# Tuning a minibinder against a dioxygenase ferredoxin

The starting design was a helical minibinder of 87 residues, set against the ferredoxin subunit of 3-phenylpropionate/trans-cinnamate dioxygenase from Hyphomicrobiales. All structures and binding effects here came from computation, not from experiments.

Target sequence: MTVQGEWVAACKTAALKPEEALRLDHRGRTFVVICSPEGEYFAIDGHCSHEKVHLADGIVDGDIIECPKHFGTFDYRTGESRALPACVDLRAYEVKLDGDTVFVKI

Starting binder: GSSYRLRRLRKALLSYLARRIYRFLDRIGQRDNERLFEARRDAARRFVESLSDRELEFIVRRIVRQGPRNREDRRVHRIMRRLLREQ

Computed backbone of the complex, before any changes:
């Protein structure tokens, strides 16, 4: 039996503008939702690979988000760790818009 | 809008301060002390949140004028400089 993902309401589009990031907590897990410079929405694991520092507090620059503590960078479209210090890749989650609400499949 | 730009400036300032906290803790042999880092970062967050828009811009302008002291600060300085120019 495969556990099916759940669509969770993360925010309104008005609450998350380009190059911003927002924390989403759901059932004891945490995520970061990012709006790209182009206005597209993405979601990845909320904590930086090594620590409980939350990426919602990080800086979005182009296609990456920068960890506010170690300054490691992740491609927020895929979760891939990009620059030093070396980090473990993060999981990326499916996102959809329904009306003016951003949903994340967890 | 202006509130969007200022919200991004506050986040950039907090990121800058968090870097200073991390470097200080690293310098004193406490870089693995997550509780201390988070406590100091929470204080920085409250400080940044307490700033008026004018105070925020004044502080960020001073940081930008000084320039990055380290390579790792270049991104946040570039972003701050851009946001100060946008209106």
């Amino acid at each position: 039996m495969t556990v099916q993902g759940e669509w969770v309401a993360a925010c309104k589009t008005a609450a998350l503008k380009p190059e911003e990031a927002l924390r989403l907590d759901h059932r004891g897990r945490t995520f970061v939702v990012i709006c790209s410079p182009e206005g597209e929405y993405f979601a990845i694991d909320g904590h930086c690979s090594h620590e409980k520092v939350h990426l919602a507090d990080g800086i979005v620059d182009g296609d990456i988000i920068e960890c506010p503590k170690h300054f490691g960078t992740f491609d927020y479209r895929t979760g891939e760790s990009r620059a030093l210090p070396a980090c473990v890749d993060l999981r990326a989650y499916e996102v959809k818009l329904d009306g003016d609400t951003v949903f994340v499949k967890i | 809008g202006s509130s969007y730009r200022l919200r991004r400036l506050r986040k950039a300032l907090l990121s800058y301060l968090a870097r200073r906290i991390y470097r200080f803790l690293d310098r004193i042999g406490q870089r693995d002390n997550e509780r201390l880092f988070e406590a100091r970062r929470d204080a920085a967050r409250r400080f940044v949140e307490s700033l008026s828009d004018r105070e925020l811009e004044f502080i960020v302008r001073r940081i930008v004028r000084q320039g990055p002291r380290n390579r790792e600060d270049r991104r946040v300085h570039r972003i701050m400089r851009r946001l100060l120019r946008e209106q």

Binder helix 1 ran along the target. Its Tyr4, Arg7 and Arg8 met the target's stretch from Lys17 to Glu20, Lys11 hydrogen-bonded to target backbone, and Ser15, Arg19 and Tyr22 reached target Ile59, Phe71 and the Lys69–His70 loop, respectively. From helix 2, Phe37 lay against target Val53 and Lys69, and Arg41 paired with target Asp57. Helix 4 offered Arg75, Arg78 and Arg82 to the target's acidic side chains.

Each step changed the parent, meaning the best binder so far.

## Step 1: p.Arg19Ile and p.Phe37Tyr

Together, p.Arg19Ile and p.Phe37Tyr were predicted to weaken binding. Isoleucine kept the contact with target Phe71 and added Pro68, while tyrosine traded packing against target Val53 and Lys69 for a hydrogen bond to Asp57. The new contacts may not have repaid the lost charge and packing, and the parent stayed.

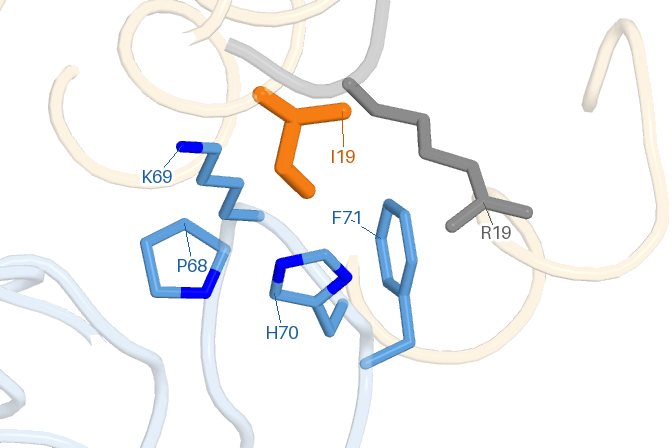
The p.Arg19Ile change, with the old side chain in gray, the new one in orange, and target Pro68 through Phe71 in blue. In every panel, a dashed line is a polar contact in that particular model; the text counts only contacts that most of the models share.

## Step 2: p.Tyr4Phe and p.Tyr22Glu

Computed binding fell sharply with p.Tyr4Phe and p.Tyr22Glu, and the binder could not be placed reliably. Phenylalanine lacks the hydroxyl that probably bonded to the backbone of target Pro18, and glutamate removed a ring that had rested on target Lys69 and His70. Either loss could have mattered.

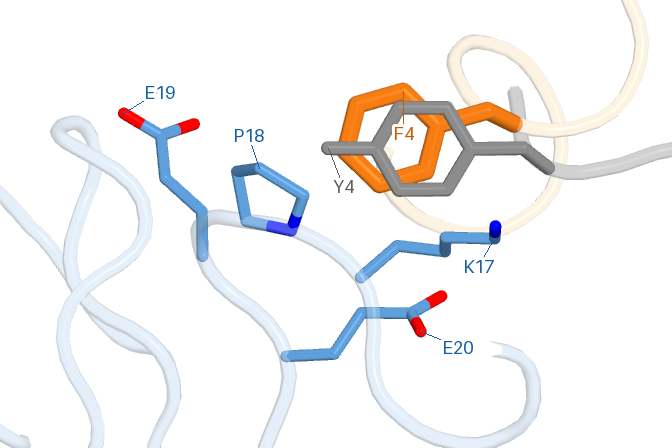
The p.Tyr4Phe change beside target Lys17, Pro18, Glu19 and Glu20.

## Step 3: p.Arg19Met and p.Arg31His

With p.Arg19Met and p.Arg31His, predicted binding was weaker. Methionine reached target Pro68 as well as Phe71, and histidine, like the loop arginine before it, only grazed target Lys69. Binder Phe37 lost its packing, which may have outweighed new hydrogen bonds from helix 1 to the target backbone.

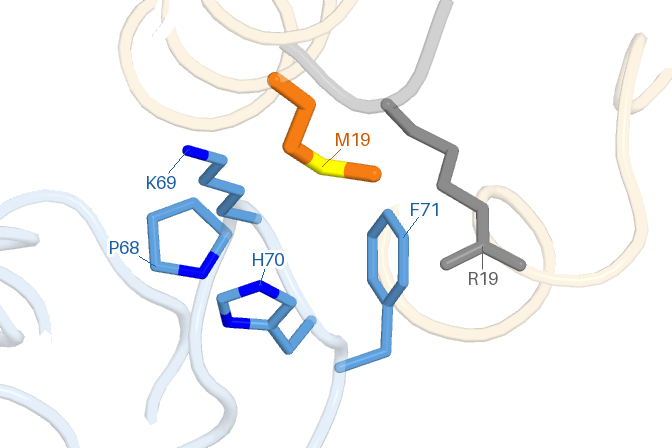
The p.Arg19Met change near target Pro68 and Phe71.

## Step 4: p.Arg19Tyr and p.Arg41Asn

The design carrying p.Arg19Tyr and p.Arg41Asn was expected to be a much weaker binder. Tyrosine still lay against target Phe71, but the short, neutral asparagine gave up the salt bridge to target Asp57. Removing two positive charges probably suited this acidic surface poorly.

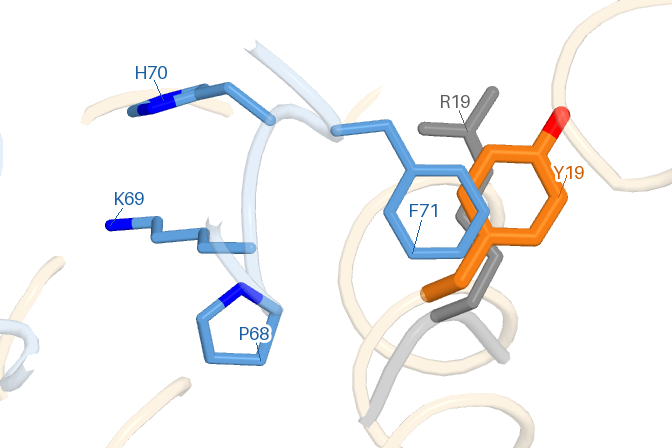
The p.Arg19Tyr change with target Pro68 through Phe71.

## Step 5: p.Arg19Leu and p.Arg75Lys

By the model, p.Arg19Leu and p.Arg75Lys made the design far less likely to bind, and no trustworthy pose emerged. Binder Arg75 had bridged target Asp61 and Glu66 while resting on Ile64. Lysine keeps the charge but lacks the broad guanidinium group that can span two carboxylates. Losing binder Arg19 beside target Phe71 may also have contributed.

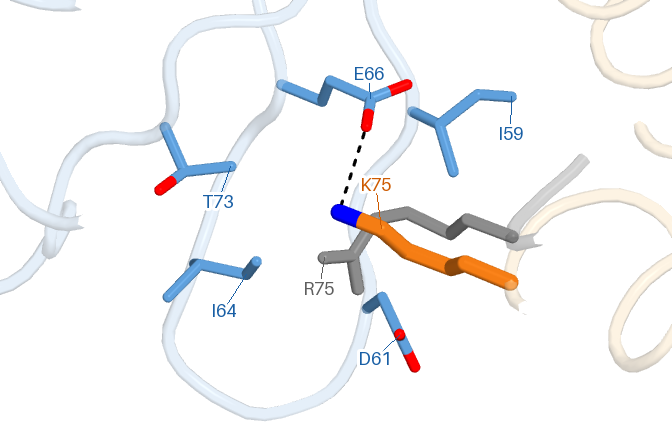
The p.Arg75Lys change among target Asp61, Ile64 and Glu66.

## Step 6: p.Arg78Gln and p.Arg82Lys

The changes p.Arg78Gln and p.Arg82Lys were predicted to weaken binding greatly. The arginines had formed salt bridges with target Asp61 and Glu19, respectively, and neither replacement held a lasting contact. Binder Arg75 and Ile79 also stopped packing against target Asp61, suggesting that helix 4 had loosened its hold.

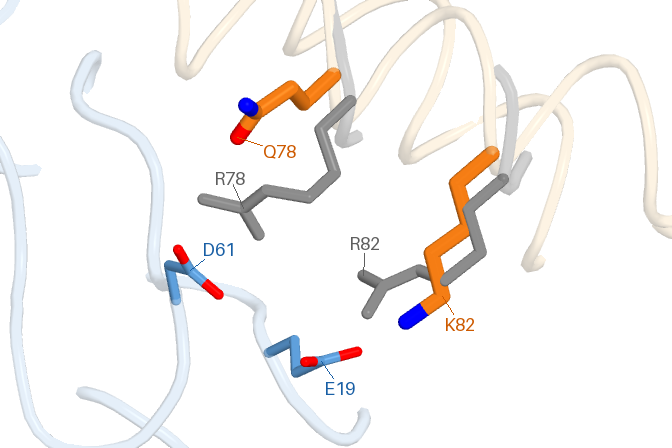
The p.Arg78Gln and p.Arg82Lys changes with target Glu19 and Asp61.

## Step 7: p.Tyr4Arg and p.Glu34Ser

Predicted binding was far weaker after p.Tyr4Arg and p.Glu34Ser. The pose was too uncertain to read new contacts from. Binder Glu34 had only brushed target Glu51, so the likelier cause was losing the tyrosine's fit against target Lys17, Pro18 and Glu20.

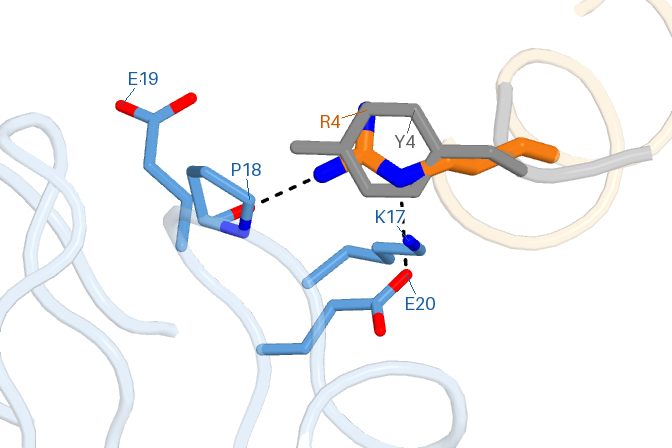
The p.Tyr4Arg change beside target Lys17 through Glu20.

## Step 8: p.Tyr4Ile and p.Arg19Met

Pairing p.Tyr4Ile with p.Arg19Met lowered computed binding. Isoleucine kept none of the tyrosine's contacts, the pose shifted, and binder Phe37 came away from target Val53 and Lys69. Methionine again added target Pro68, apparently too little to compensate. The starting design remained the parent.

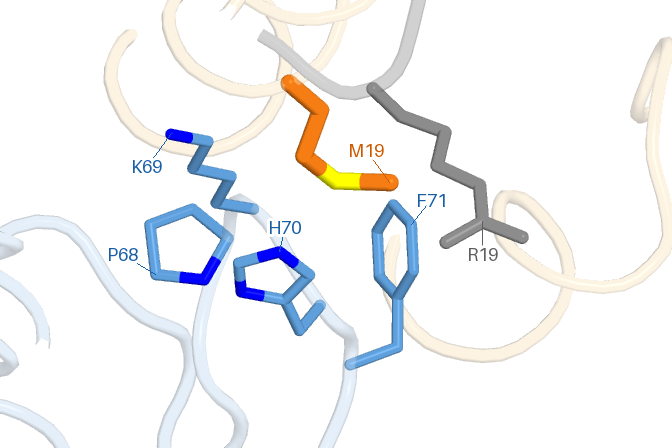
The p.Arg19Met change alongside target Pro68 through Phe71.

## Step 9: p.Glu34Asp and p.Glu38Asp

Together, p.Glu34Asp and p.Glu38Asp were predicted to strengthen binding. The helix 2 glutamates had hardly engaged the target, whereas both aspartates formed salt bridges with target Lys69, and binder Asp38 also leaned on target Lys52. With charge unchanged, the shorter side chains probably placed their carboxylates better. Binder Tyr22 meanwhile moved its packing from target Lys69 to Phe71. Both changes were carried forward.

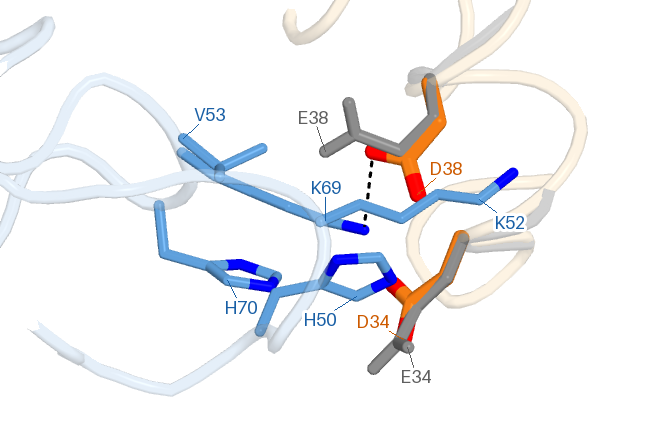
The p.Glu34Asp and p.Glu38Asp changes near target Lys52 and Lys69, with the old binder overlaid on the new pose.

## Step 10: p.Ser15Asn and p.Asp38Trp

Predicted binding held about level with p.Ser15Asn and p.Asp38Trp. Asparagine stayed against target Ile59 and added a hydrogen bond to the backbone of target Asp57. Tryptophan exchanged a salt bridge for packing against target Val53 and Lys69. Gains and losses may have cancelled, and neither change was kept.

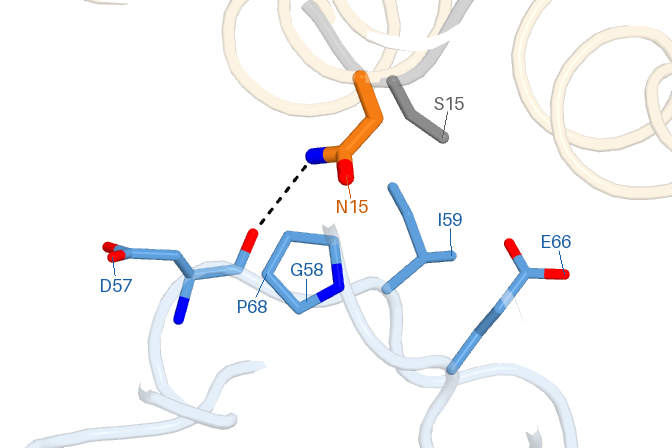
The p.Ser15Asn change near target Asp57, Gly58 and Ile59.

## Step 11: p.Asp38Glu and p.Arg78Glu

Computed binding dropped steeply with p.Asp38Glu and p.Arg78Glu. The restored glutamate at binder position 38 lost the bridge to target Lys69 and only skimmed Val53. The charge reversal at position 78 broke the bridge to target Asp61 and could have added repulsion.

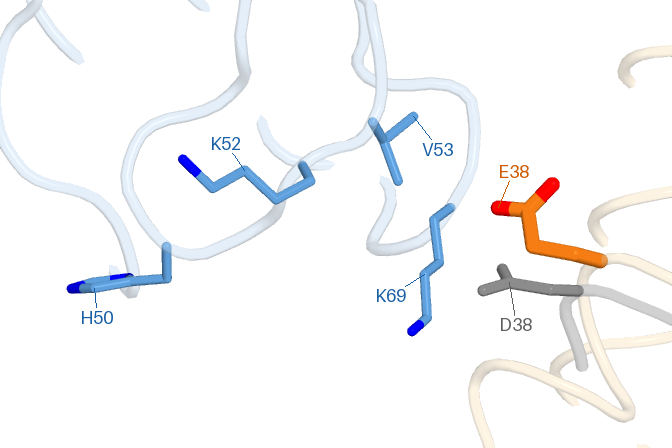
The p.Asp38Glu change with target Lys52, Val53 and Lys69.

## Step 12: p.Gly1Met and p.Tyr22Arg

Introducing p.Gly1Met and p.Tyr22Arg left predicted binding essentially unchanged. Arginine preserved the packing against target Phe71 and added a hydrogen bond to the backbone of target Lys69, while the binder's first residue stayed out of the interface. The extra bond brought no clear benefit in this pairing, and the parent stood.

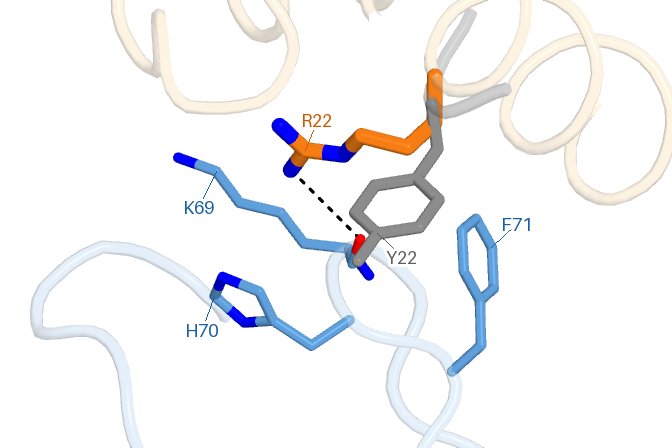
The p.Tyr22Arg change beside target Lys69, His70 and Phe71.

## Step 13: p.Arg19Thr and p.Arg82Lys

A weaker binder was expected from p.Arg19Thr and p.Arg82Lys. In this parent, binder Arg19 formed a salt bridge with target Glu66 besides touching Phe71, and threonine kept only the latter contact. Lysine scarcely reached target Glu19, where arginine had made another bridge. A new pairing of binder Arg45 with target Asp57 apparently fell short of replacing them.

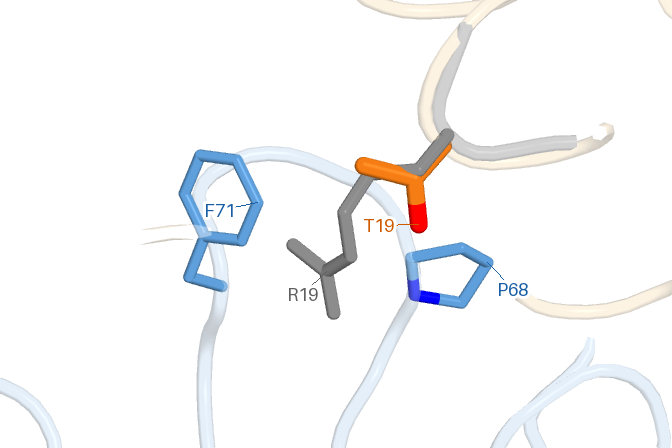
The p.Arg19Thr change near target Pro68 and Phe71, with the old binder overlaid on the new pose.

## Step 14: p.Ser15Thr and p.Arg19Pro

With p.Ser15Thr and p.Arg19Pro, the design was less likely to bind, by the model. The new residues still met target Ile59 and Phe71, respectively, but the bridge to target Glu66 was gone. Proline also lacks the backbone hydrogen-bond donor that a helix uses, so it may have strained helix 1.

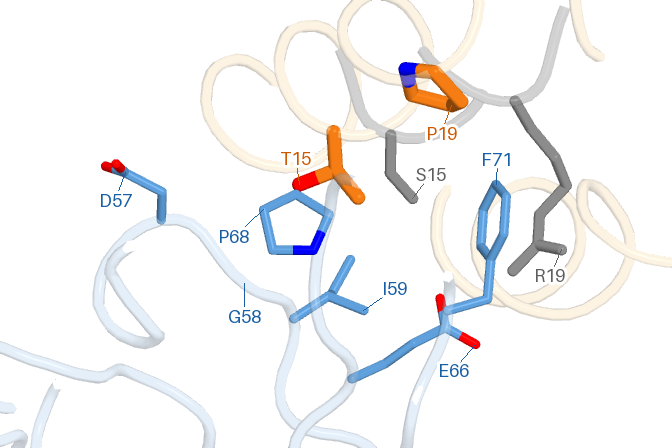
The p.Ser15Thr and p.Arg19Pro changes with target Ile59, Glu66 and Phe71.

## Step 15: p.Tyr22Arg and p.Glu86Met

Computed binding went up with p.Tyr22Arg and p.Glu86Met, and both entered the parent. Arginine again kept the contact with target Phe71 and bonded to the backbone of target Lys69. Binder position 86 had no stable contact before or after, so the contacts did not explain the difference from step 12. Removing a negative charge may have helped against an acidic target.

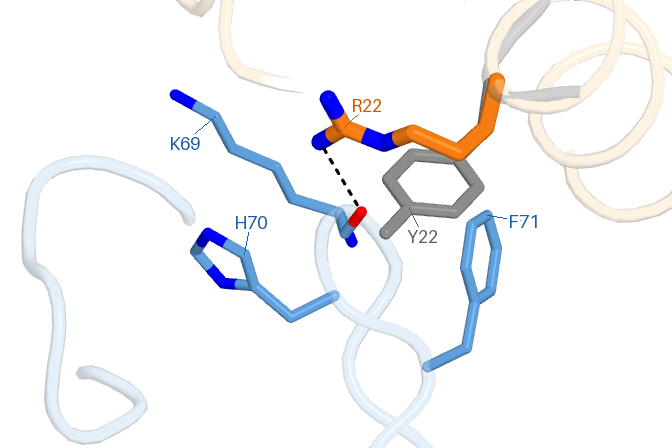
The p.Tyr22Arg change with target Lys69 through Phe71.

## Step 16: p.Arg19Ile and p.Arg75Tyr

The combination of p.Arg19Ile and p.Arg75Tyr was predicted to weaken binding severely, leaving no dependable pose. Both arginines had paired with target Glu66, and binder Arg75 also held target Asp61. Neutral replacements could supply none of those salt bridges, a plausible reason for the drop.

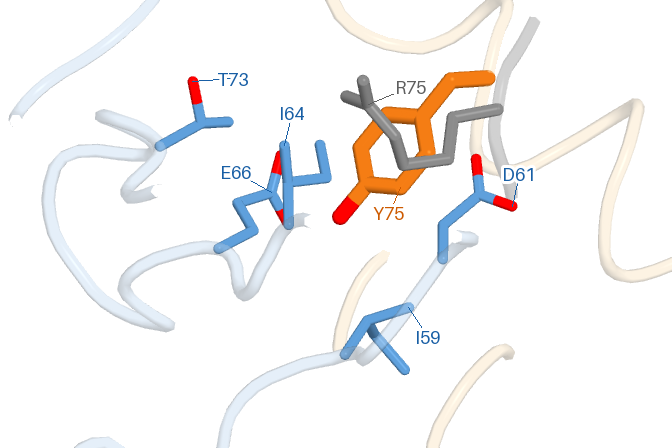
The p.Arg75Tyr change among target Asp61, Ile64 and Glu66.

## Step 17: p.Arg45Gln and p.Leu83Val

After p.Arg45Gln and p.Leu83Val, computed binding was about the same. Glutamine lost only a glancing contact with target Asp57, and neither leucine nor valine engaged the target. Both positions seemed peripheral, and the parent was retained.

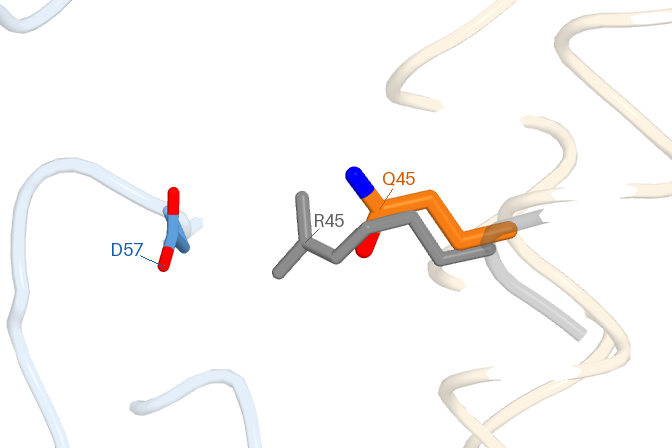
The p.Arg45Gln change near target Asp57.

## Step 18: p.Ile63Val and p.Arg74Glu

The changes p.Ile63Val and p.Arg74Glu made little difference to predicted binding and were not kept. Neither position had a persistent target contact before or after, which probably explained why even a charge reversal next to binder Arg75 was tolerated.

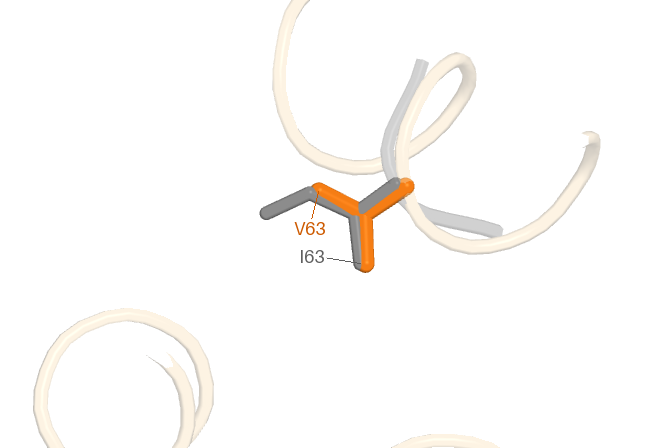
The p.Ile63Val change, with no target residue close enough to draw.

## The resulting design

The best design came from step 15. It carried p.Tyr22Arg, p.Glu34Asp, p.Glu38Asp and p.Glu86Met, had a confidently modelled interface, and was predicted to bind far more strongly than the starting design.

Final binder: GSSYRLRRLRKALLSYLARRIRRFLDRIGQRDNDRLFDARRDAARRFVESLSDRELEFIVRRIVRQGPRNREDRRVHRIMRRLLRMQ

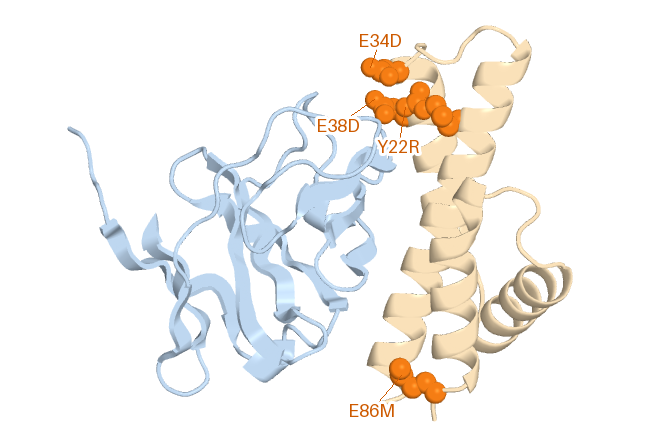
The final complex, with the target in pale blue, the binder in pale orange, and side chains that differ from the start as orange spheres.

## What this target wants from a binder

The predictions favored arginines facing the target's acids: binder positions 7, 8 and 82 at target Glu19 and Glu20, and positions 19, 75 and 78 at target Asp61 and Glu66. They also favored binder Tyr4 against the target's Lys17–Glu20 stretch. Between these patches, binder Lys11 bonded to target backbone and Ser15 sat on target Ile59.

Around target Lys69, the preferred charge reversed, with short aspartates at binder positions 34 and 38 flanking Phe37, although tryptophan at 38 was tolerated in one pairing. Binder Arg22 fitted the same loop, but a predicted gain appeared only alongside p.Glu86Met.

The predictions argued against replacing binder Tyr4, exchanging Arg19 for a neutral residue even when it added packing, or replacing the salt-bridging arginines of helix 4, even with lysine at 75 or 82. Because changes always came in pairs, these preferences were inferred from recurring patterns, with no position tested alone.